# Substitutions in a minibinder against mannitol-specific enzyme IIA

The target is the mannitol-specific phosphotransferase enzyme IIA component from Bacillota.

Target sequence: MKEILPLKNIKLGLTLADKEEAIKTAGRVLVENGYVDENYIDCMLQREEVVSTYIGSQVAIPHGVDGSQQYIKHSGLSFLQVPEGVSFGPGKEAKLLIGIAGKNDEHLEMLAKIAGLLGDEENIEKLVSAQSQEEVAALFEGVV

Starting binder: MKQENAYALADEVEILIEEAKESGGDYRYQYKYDLAEALLGILVEYYESSEDDDKEYKKALKARIEELKAMLNQ

Predicted structure:
């Protein structure tokens, strides 16, 4: 059984040029570590154009459109910390990207658990300032 | 299972809205409204794309979504 957020899925200290690069990077972590097929990245880009996956408080949650589950091998998350931020639009600067691949019915459950974590801005601040993959993983223990 | 997950998300949206309202309009709590609105949008997309044949469930979920939309507009 694959771990939902293994340390190798956590990337800290990234510099990303734009929203497209950021979403592709979040998806690429999931591809490289065996969670999704490469086609899932296009689904994530498509999803962002329907309604942005930027959810405020410097956080985006890129994930694929409905019907993209065929490309998901295992449920999992990728985590990107971008200290300098990347723009998702006017007034929408993301410093955290949480890539989400939820197989079947797990998609909404994963979103609900992430919402609970992110509903406390103190947790967002801890994630933005985290200096190790272990610090990030500890904050996600109740989520995954 | 699927039904349970949709209601779990709806409950998180409601909690965020209630916490923001309890702040008395404090601008530092505005992000909770923004997060609630974003998550409600995801729930609406799920509802609109769902091919679930359970008419009673779909009706109940729609009513829940409309309740949350009303709460956001208050």
């Amino acid at each position: 059984m694959k771990e939902i957020l293994p340390l190798k899925n956590i990337k800290l200290g990234l510099t990303l040029a734009d929203k497209e690069e950021a979403i592709k990077t979040a998806g690429r972590v999931l591809v490289e570590n065996g969670y999704v097929d490469e086609n899932y990245i296009d689904c994530m880009l498509q999803r962002e154009e329907v309604v942005s996956t930027y959810i405020g408080s410097q956080v985006a949650i890129p994930h694929g459109v409905d019907g993209s589950q065929q490309y998901i091998k295992h449920s999992g998350l990728s985590f990107l910390q971008v200290p300098e931020g990347v723009s998702f639009g006017p007034g929408k600067e993301a410093k955290l990207l949480i890539g989400i691949a939820g197989k079947n019915d797990e998609h909404l459950e994963m979103l609900a658990k992430i919402a609970g974590l992110l509903g406390d801005e103190e947790n967002i601040e801890k994630l933005v300032s985290a200096q190790s993959q272990e610090e990030v993983a500890a904050l996600f223990e109740g989520v995954v | 299972m699927k039904q349970e997950n949709a209601y779990a998300l709806a409950d998180e949206v409601e909690i965020l809205i209630e916490e923001a309202k309890e702040s008395g309009g404090d601008y530092r709590y505005q992000y909770k409204y923004d997060l609630a609105e974003a998550l409600l949008g995801i729930l609406v997309e799920y509802y609109e794309s769902s091919e679930d044949d359970d008419k009673e469930y779909k009706k109940a979920l729609k009513a829940r979504i409309e309740e949350l939309k009303a709460m956001l507009n208050q």

All structures and outcomes here are computed predictions, untested by experiment.

## The binder's first two helices

The first variant combines L9M and E12D in helix 1 with E45A and Y46N in helix 2. The starting binder, the initial reference, has no reliable pose from which to assign contacts. The new sequence is predicted to bind more loosely. Its placement is also uncertain, leaving the decline unexplained.

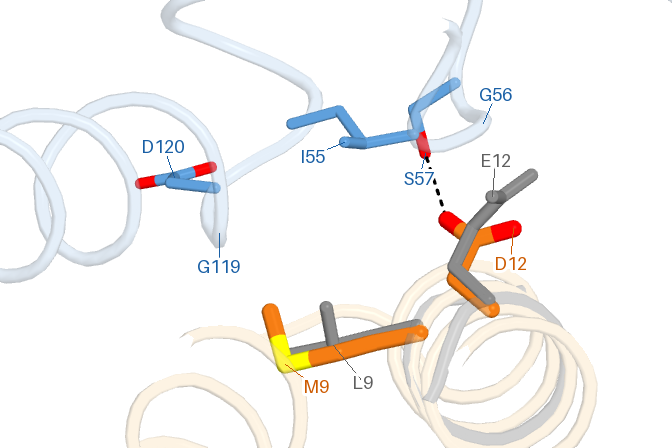
E12D and L9M near target I55, S57 and G119, with the old binder overlaid on the new pose (old side chains gray, new orange, target residues blue). Dashes in these pictures mark polar contacts in a single prediction; some don't hold up in repeat predictions, and the text doesn't count them.

K32F replaces a helix 2 lysine, likewise without assignable contacts. Predicted association is disfavored relative to the reference. The aromatic replacement yields no dependable pose either.

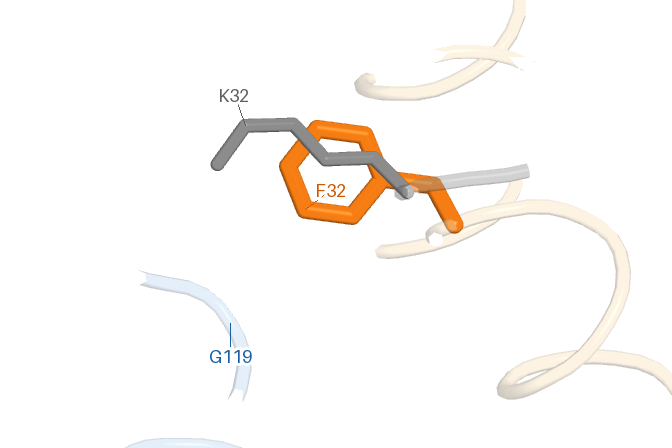
K32F beside target G119.

Y27R and A38G alter two more helix 2 residues of the unplaced binder. Modelled binding is greatly enhanced, and this variant becomes the reference. Binder R27 has no stable contact, while G38 grazes target I55. Removing a methyl group may let the helix lie closer, although neither substitution is tested alone.

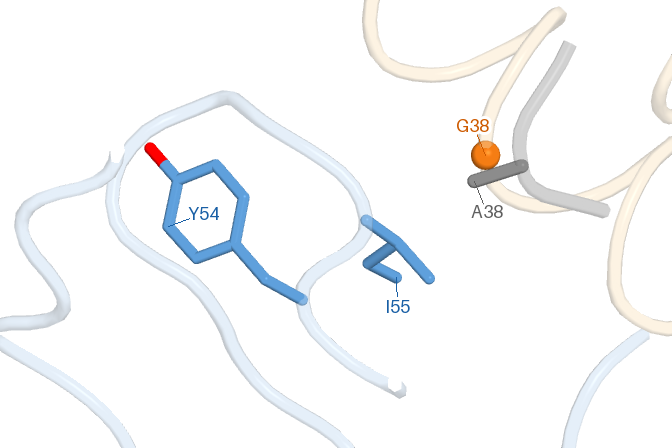
A38G beside target Y54 and I55.

## The patch around target I55, S57 and G119

L35I changes a helix 2 leucine resting on target I55 and L118. The sequence is predicted to bind more loosely. Isoleucine also reaches target S57 and G119, and binder L9 and L39 gain packing, but binder I42 leaves target L111. Branching near the backbone may shift the helix unfavorably in this background.

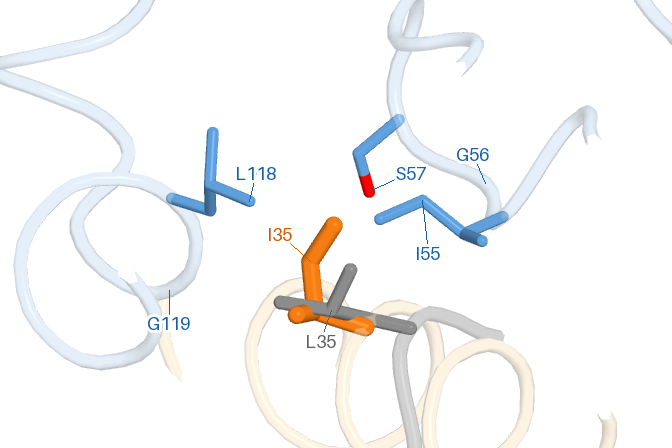
L35I among target I55, S57, L118 and G119.

Y31V is paired with S50L. Binder Y31, in helix 2, lies against target S57, G119 and E121, its backbone hydrogen-bonding to S57; loop residue S50 skims target D66. Computed association is disfavored. Binder V31 keeps these contacts except G119, L50 has no lasting partner, and I42 loses target I55. Either substitution could be responsible.

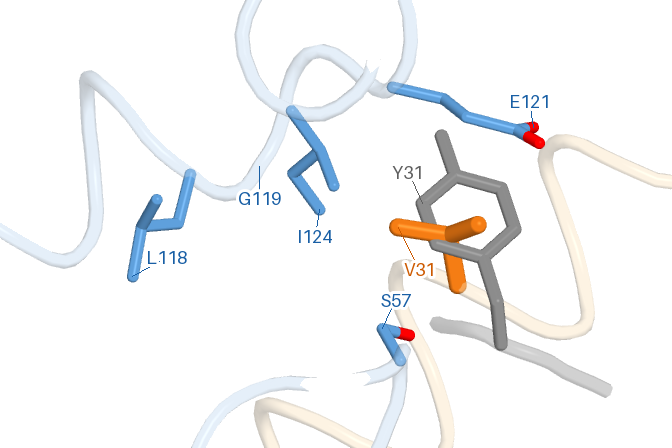
Y31V near target S57, G119 and E121.

## Contacts with target R47 and the L108–A115 helix

A6L and E45R replace a helix 1 alanine that brushes target L108 and a helix 2 glutamate salt-bridged to target R47. Predicted binding is sharply diminished. No reliable pose remains. Placing arginine opposite arginine plausibly turns attraction into repulsion, though leucine may also crowd the interface.

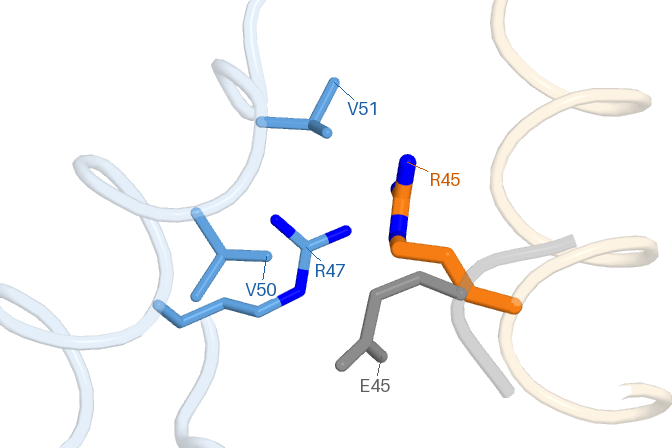
E45R facing target R47, V50 and V51.

The next variant combines E45R with K2L, A6V and L9N. Besides the E45 and A6 contacts just described, the reference has a salt bridge from loop residue K2 to target D105, and L9 packed against target L111 and A112. This sequence is expected to bind far more loosely. Its pose is unresolved, perhaps because it removes charge pairs and puts a polar amide on a nonpolar patch.

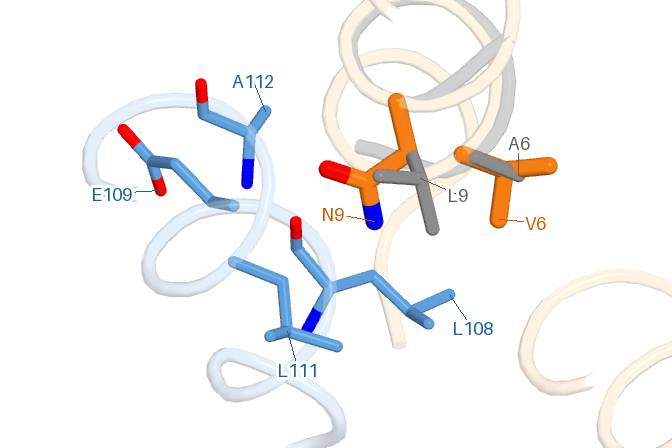
L9N and A6V near target L108, L111 and A112, with the variant overlaid on the earlier design's pose.

E12Q neutralizes a helix 1 glutamate lying against target A112 and A115. Predicted association is favored, making this the new reference. Glutamine keeps the same partners, so the likely benefit is an uncharged group of similar size, which is less costly to bury against alanines.

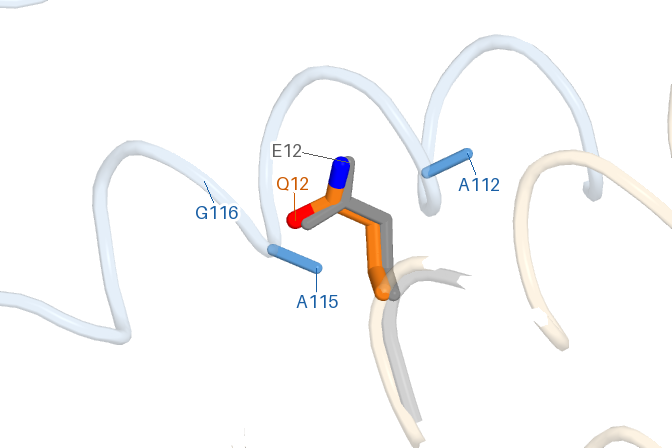
E12Q beside target A112, A115 and G116.

## The target's L118–E121 segment and neighboring surface

L9F accompanies Y31L. Binder L9 contacts target L111 and A112, while Y31 now packs against and hydrogen-bonds to the backbone of target G119 and E121. Modelled binding is greatly diminished. Binder F9 adds target L108, and L31 touches S57 and E121 without tyrosine's hydrogen bonds. Binder R27 gains a salt bridge to target E121, but Q12 loses target A115, I42 loses I55, and K32 loses its bond to the G119 backbone. The bulkier ring may displace the helices, or the lost polar contacts may matter more.

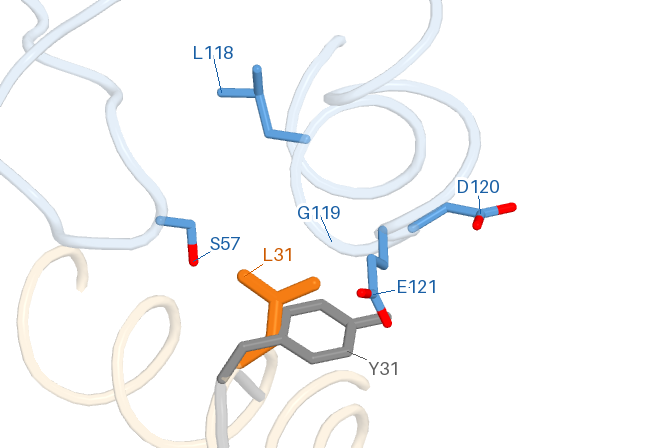
Y31L near target S57, G119 and E121.

Y31N and L35I change that same tyrosine and the leucine on target I55 and L118. The sequence is predicted to bind more tightly and becomes the reference. Binder N31 hydrogen-bonds to target S57 and the backbone of L118 and G119, while I35 again extends to S57 and G119. Since L35I alone was unfavorable earlier, asparagine may supply the gain, or its smaller size may accommodate isoleucine.

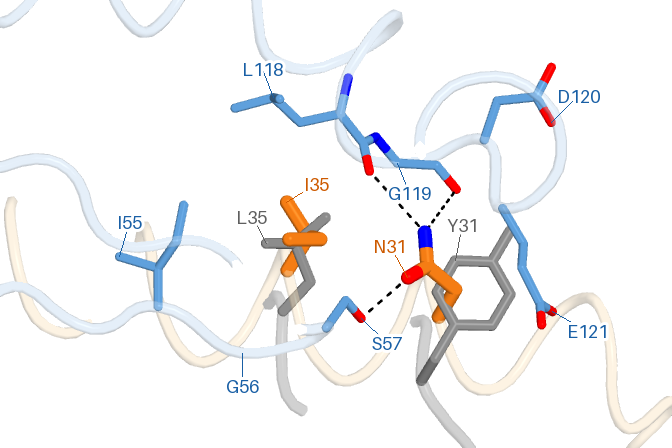
Y31N and L35I among target I55, S57, L118, G119 and E121.

N31Y, D34T, E45D and Y46K all fall in helix 2. Binder N31 makes the bonds just described, D34 grazes target I55 and S57, E45 rests on R47 and V51, and Y46 on L108. Computed association is strongly disfavored. The pose becomes uncertain; lost asparagine bonds, a shorter acid and a charge beside target L108 could each contribute.

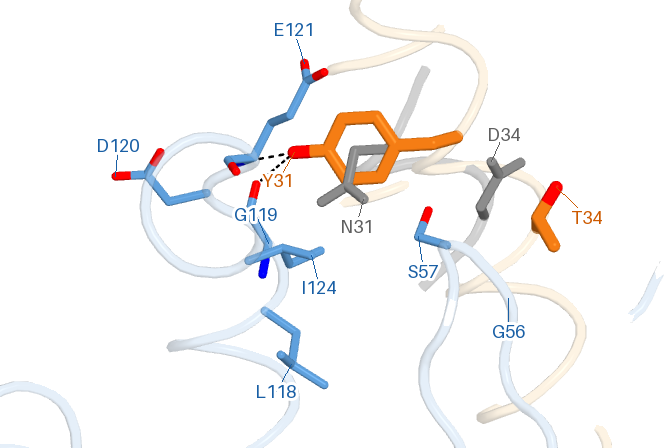
N31Y and D34T near target G56, S57, G119 and E121.

N31S is combined with A6M, Q12D and L16Q in helix 1. Beyond the hydrogen bonds of N31, binder Q12 contacts target A112 and A115, A6 brushes L108, and L16 skims A115 and G119. Predicted binding is sharply diminished. No dependable pose emerges. Restoring an acid at position 12 is a plausible liability, but its effect is not isolated.

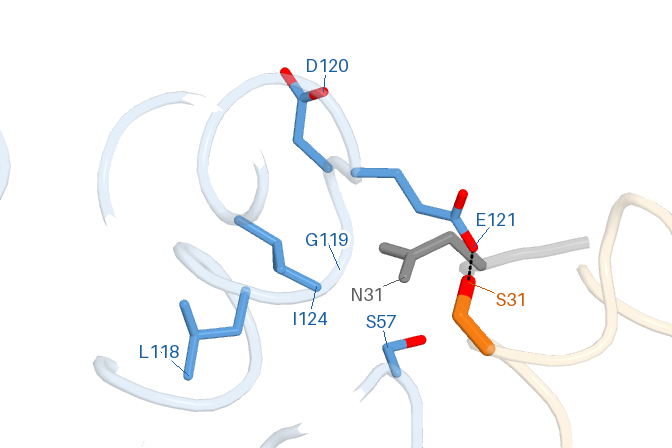
N31S near target S57, L118 and G119.

## The target's D105–E109 edge and the helix 2 face

K2R, N5Q, Y46I and S50R come together. Binder K2 pairs with target D105; N5, in helix 1, hydrogen-bonds to the D105 backbone and touches E109; Y46 contacts L108; and S50 grazes D66. The sequence is expected to bind far more loosely. Binder R2 and R50 form salt bridges to target D105 and D66, and I46 retains L108. However, Q5 lacks the backbone bond, and binder L39 and I42 leave target I55. Exposed charge pairs may compensate poorly for these losses.

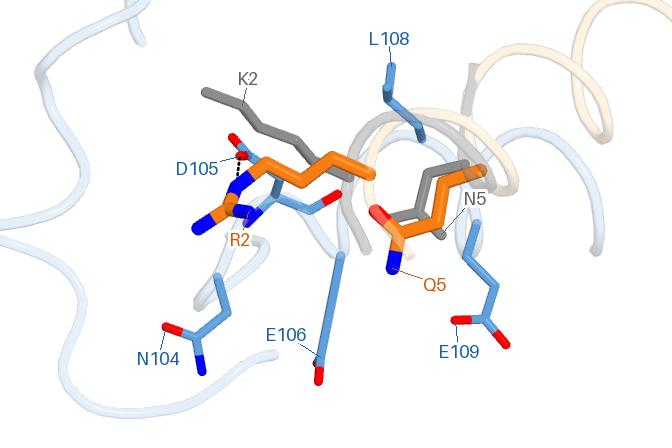
N5Q and K2R near target D105, L108 and E109.

The following variant carries N5Y, A8M, R28K and I42V. Binder N5 contacts target D105 and E109, A8 brushes A112, R28 skims E121, and I42 packs against I55, I61 and H63. Predicted association is favored, and the reference is updated. Binder Y5 spreads across target D105, E106, L108 and E109, and M8 reaches E109. Binder K28 and V42 touch only lightly, K2 loses its salt bridge, and L39 leaves target I55. Broader packing by helix 1 may outweigh these losses, though individual contributions are unknown.

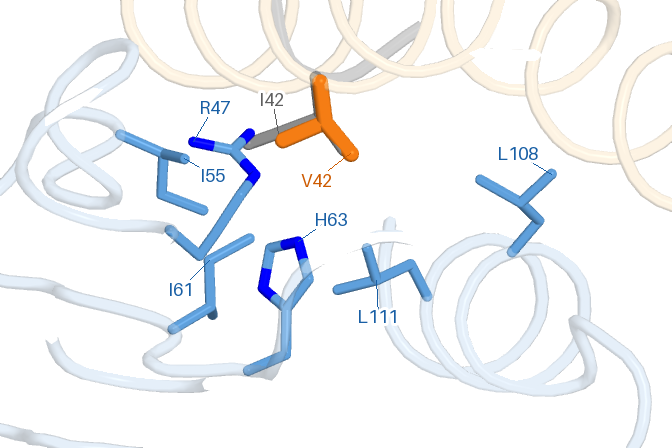
I42V among target R47, I55, I61, H63 and L111.

G38I and Y46L replace the glycine grazing target I55 and the tyrosine on target L108. Modelled binding is greatly diminished. Both replacements pack against those same partners, but binder I35 trades target S57 and G119 for A115, and Q12 loses A115. Bulk at position 38 may push the helix aside, although the lost tyrosine could also matter.

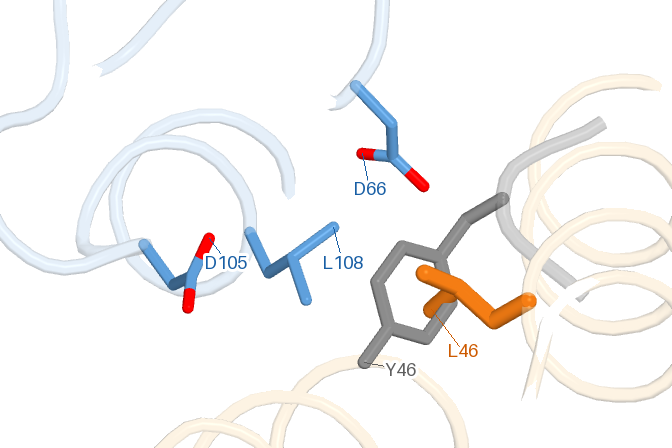
Y46L near target D66, D105 and L108.

K2H, Y29R, N31V and E67K are introduced together. Binder K2 rests on target D105 and N31 bonds to S57, L118 and G119, whereas Y29 in helix 2 and E67 in helix 3 lack stable contacts. The sequence is predicted to bind more tightly and becomes the reference. Binder H2 touches target N104, V31 packs against S57, G119 and E121, and R29 and K67 remain without steady partners. Binder D34 gains a hydrogen bond to target S57, and K28 a salt bridge to E122. These may replace asparagine's bonds, while added positive charge may suit the acidic surface. Valine appeared in an unfavorable variant earlier, so its own contribution remains uncertain.

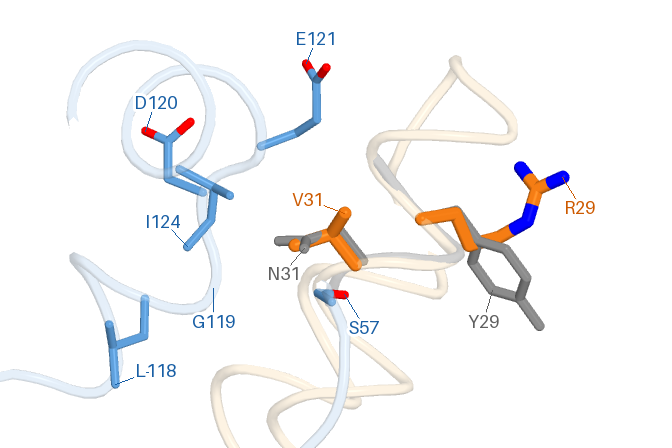
N31V and Y29R, shown with target S57, G119 and E121.

## What the predictions favor

This last variant is the best overall, with a confidently modelled interface and far stronger predicted binding than the start.

Final binder: MHQEYAYMLADQVEILIEEAKESGGDRKRQVKYDIAEGLLGVLVEYYESSEDDDKEYKKALKARIEKLKAMLNQ

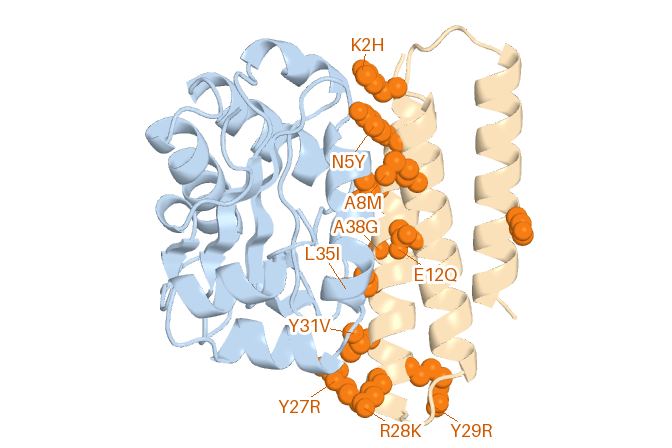
The final complex, with the target pale blue, the binder pale orange and side chains differing from the start as orange spheres.

The predictions favor a largely nonpolar center: binder L9, L39 and V42 against target L111, A112 and A115, and I35 against target I55 and L118. Neutral glutamine is preferred to glutamate at binder position 12, the only gain traced to a single substitution. Position 38 appears to need minimal bulk. Position 31 accepts compact asparagine or valine in suitable backgrounds, with target S57 hydrogen-bonded by binder N31 or D34.

At the edges, the favored design places binder Y5 and M8 on target E109, Y46 on D105 and L108, E45 opposite R47, and K28 opposite E122. The predictions argue against a positive charge at binder position 45, an acid at 12, and polar or bulky aromatic replacements for L9, although most of this evidence comes from combined substitutions. Extra salt bridges do not ensure stronger predicted binding when central packing is lost.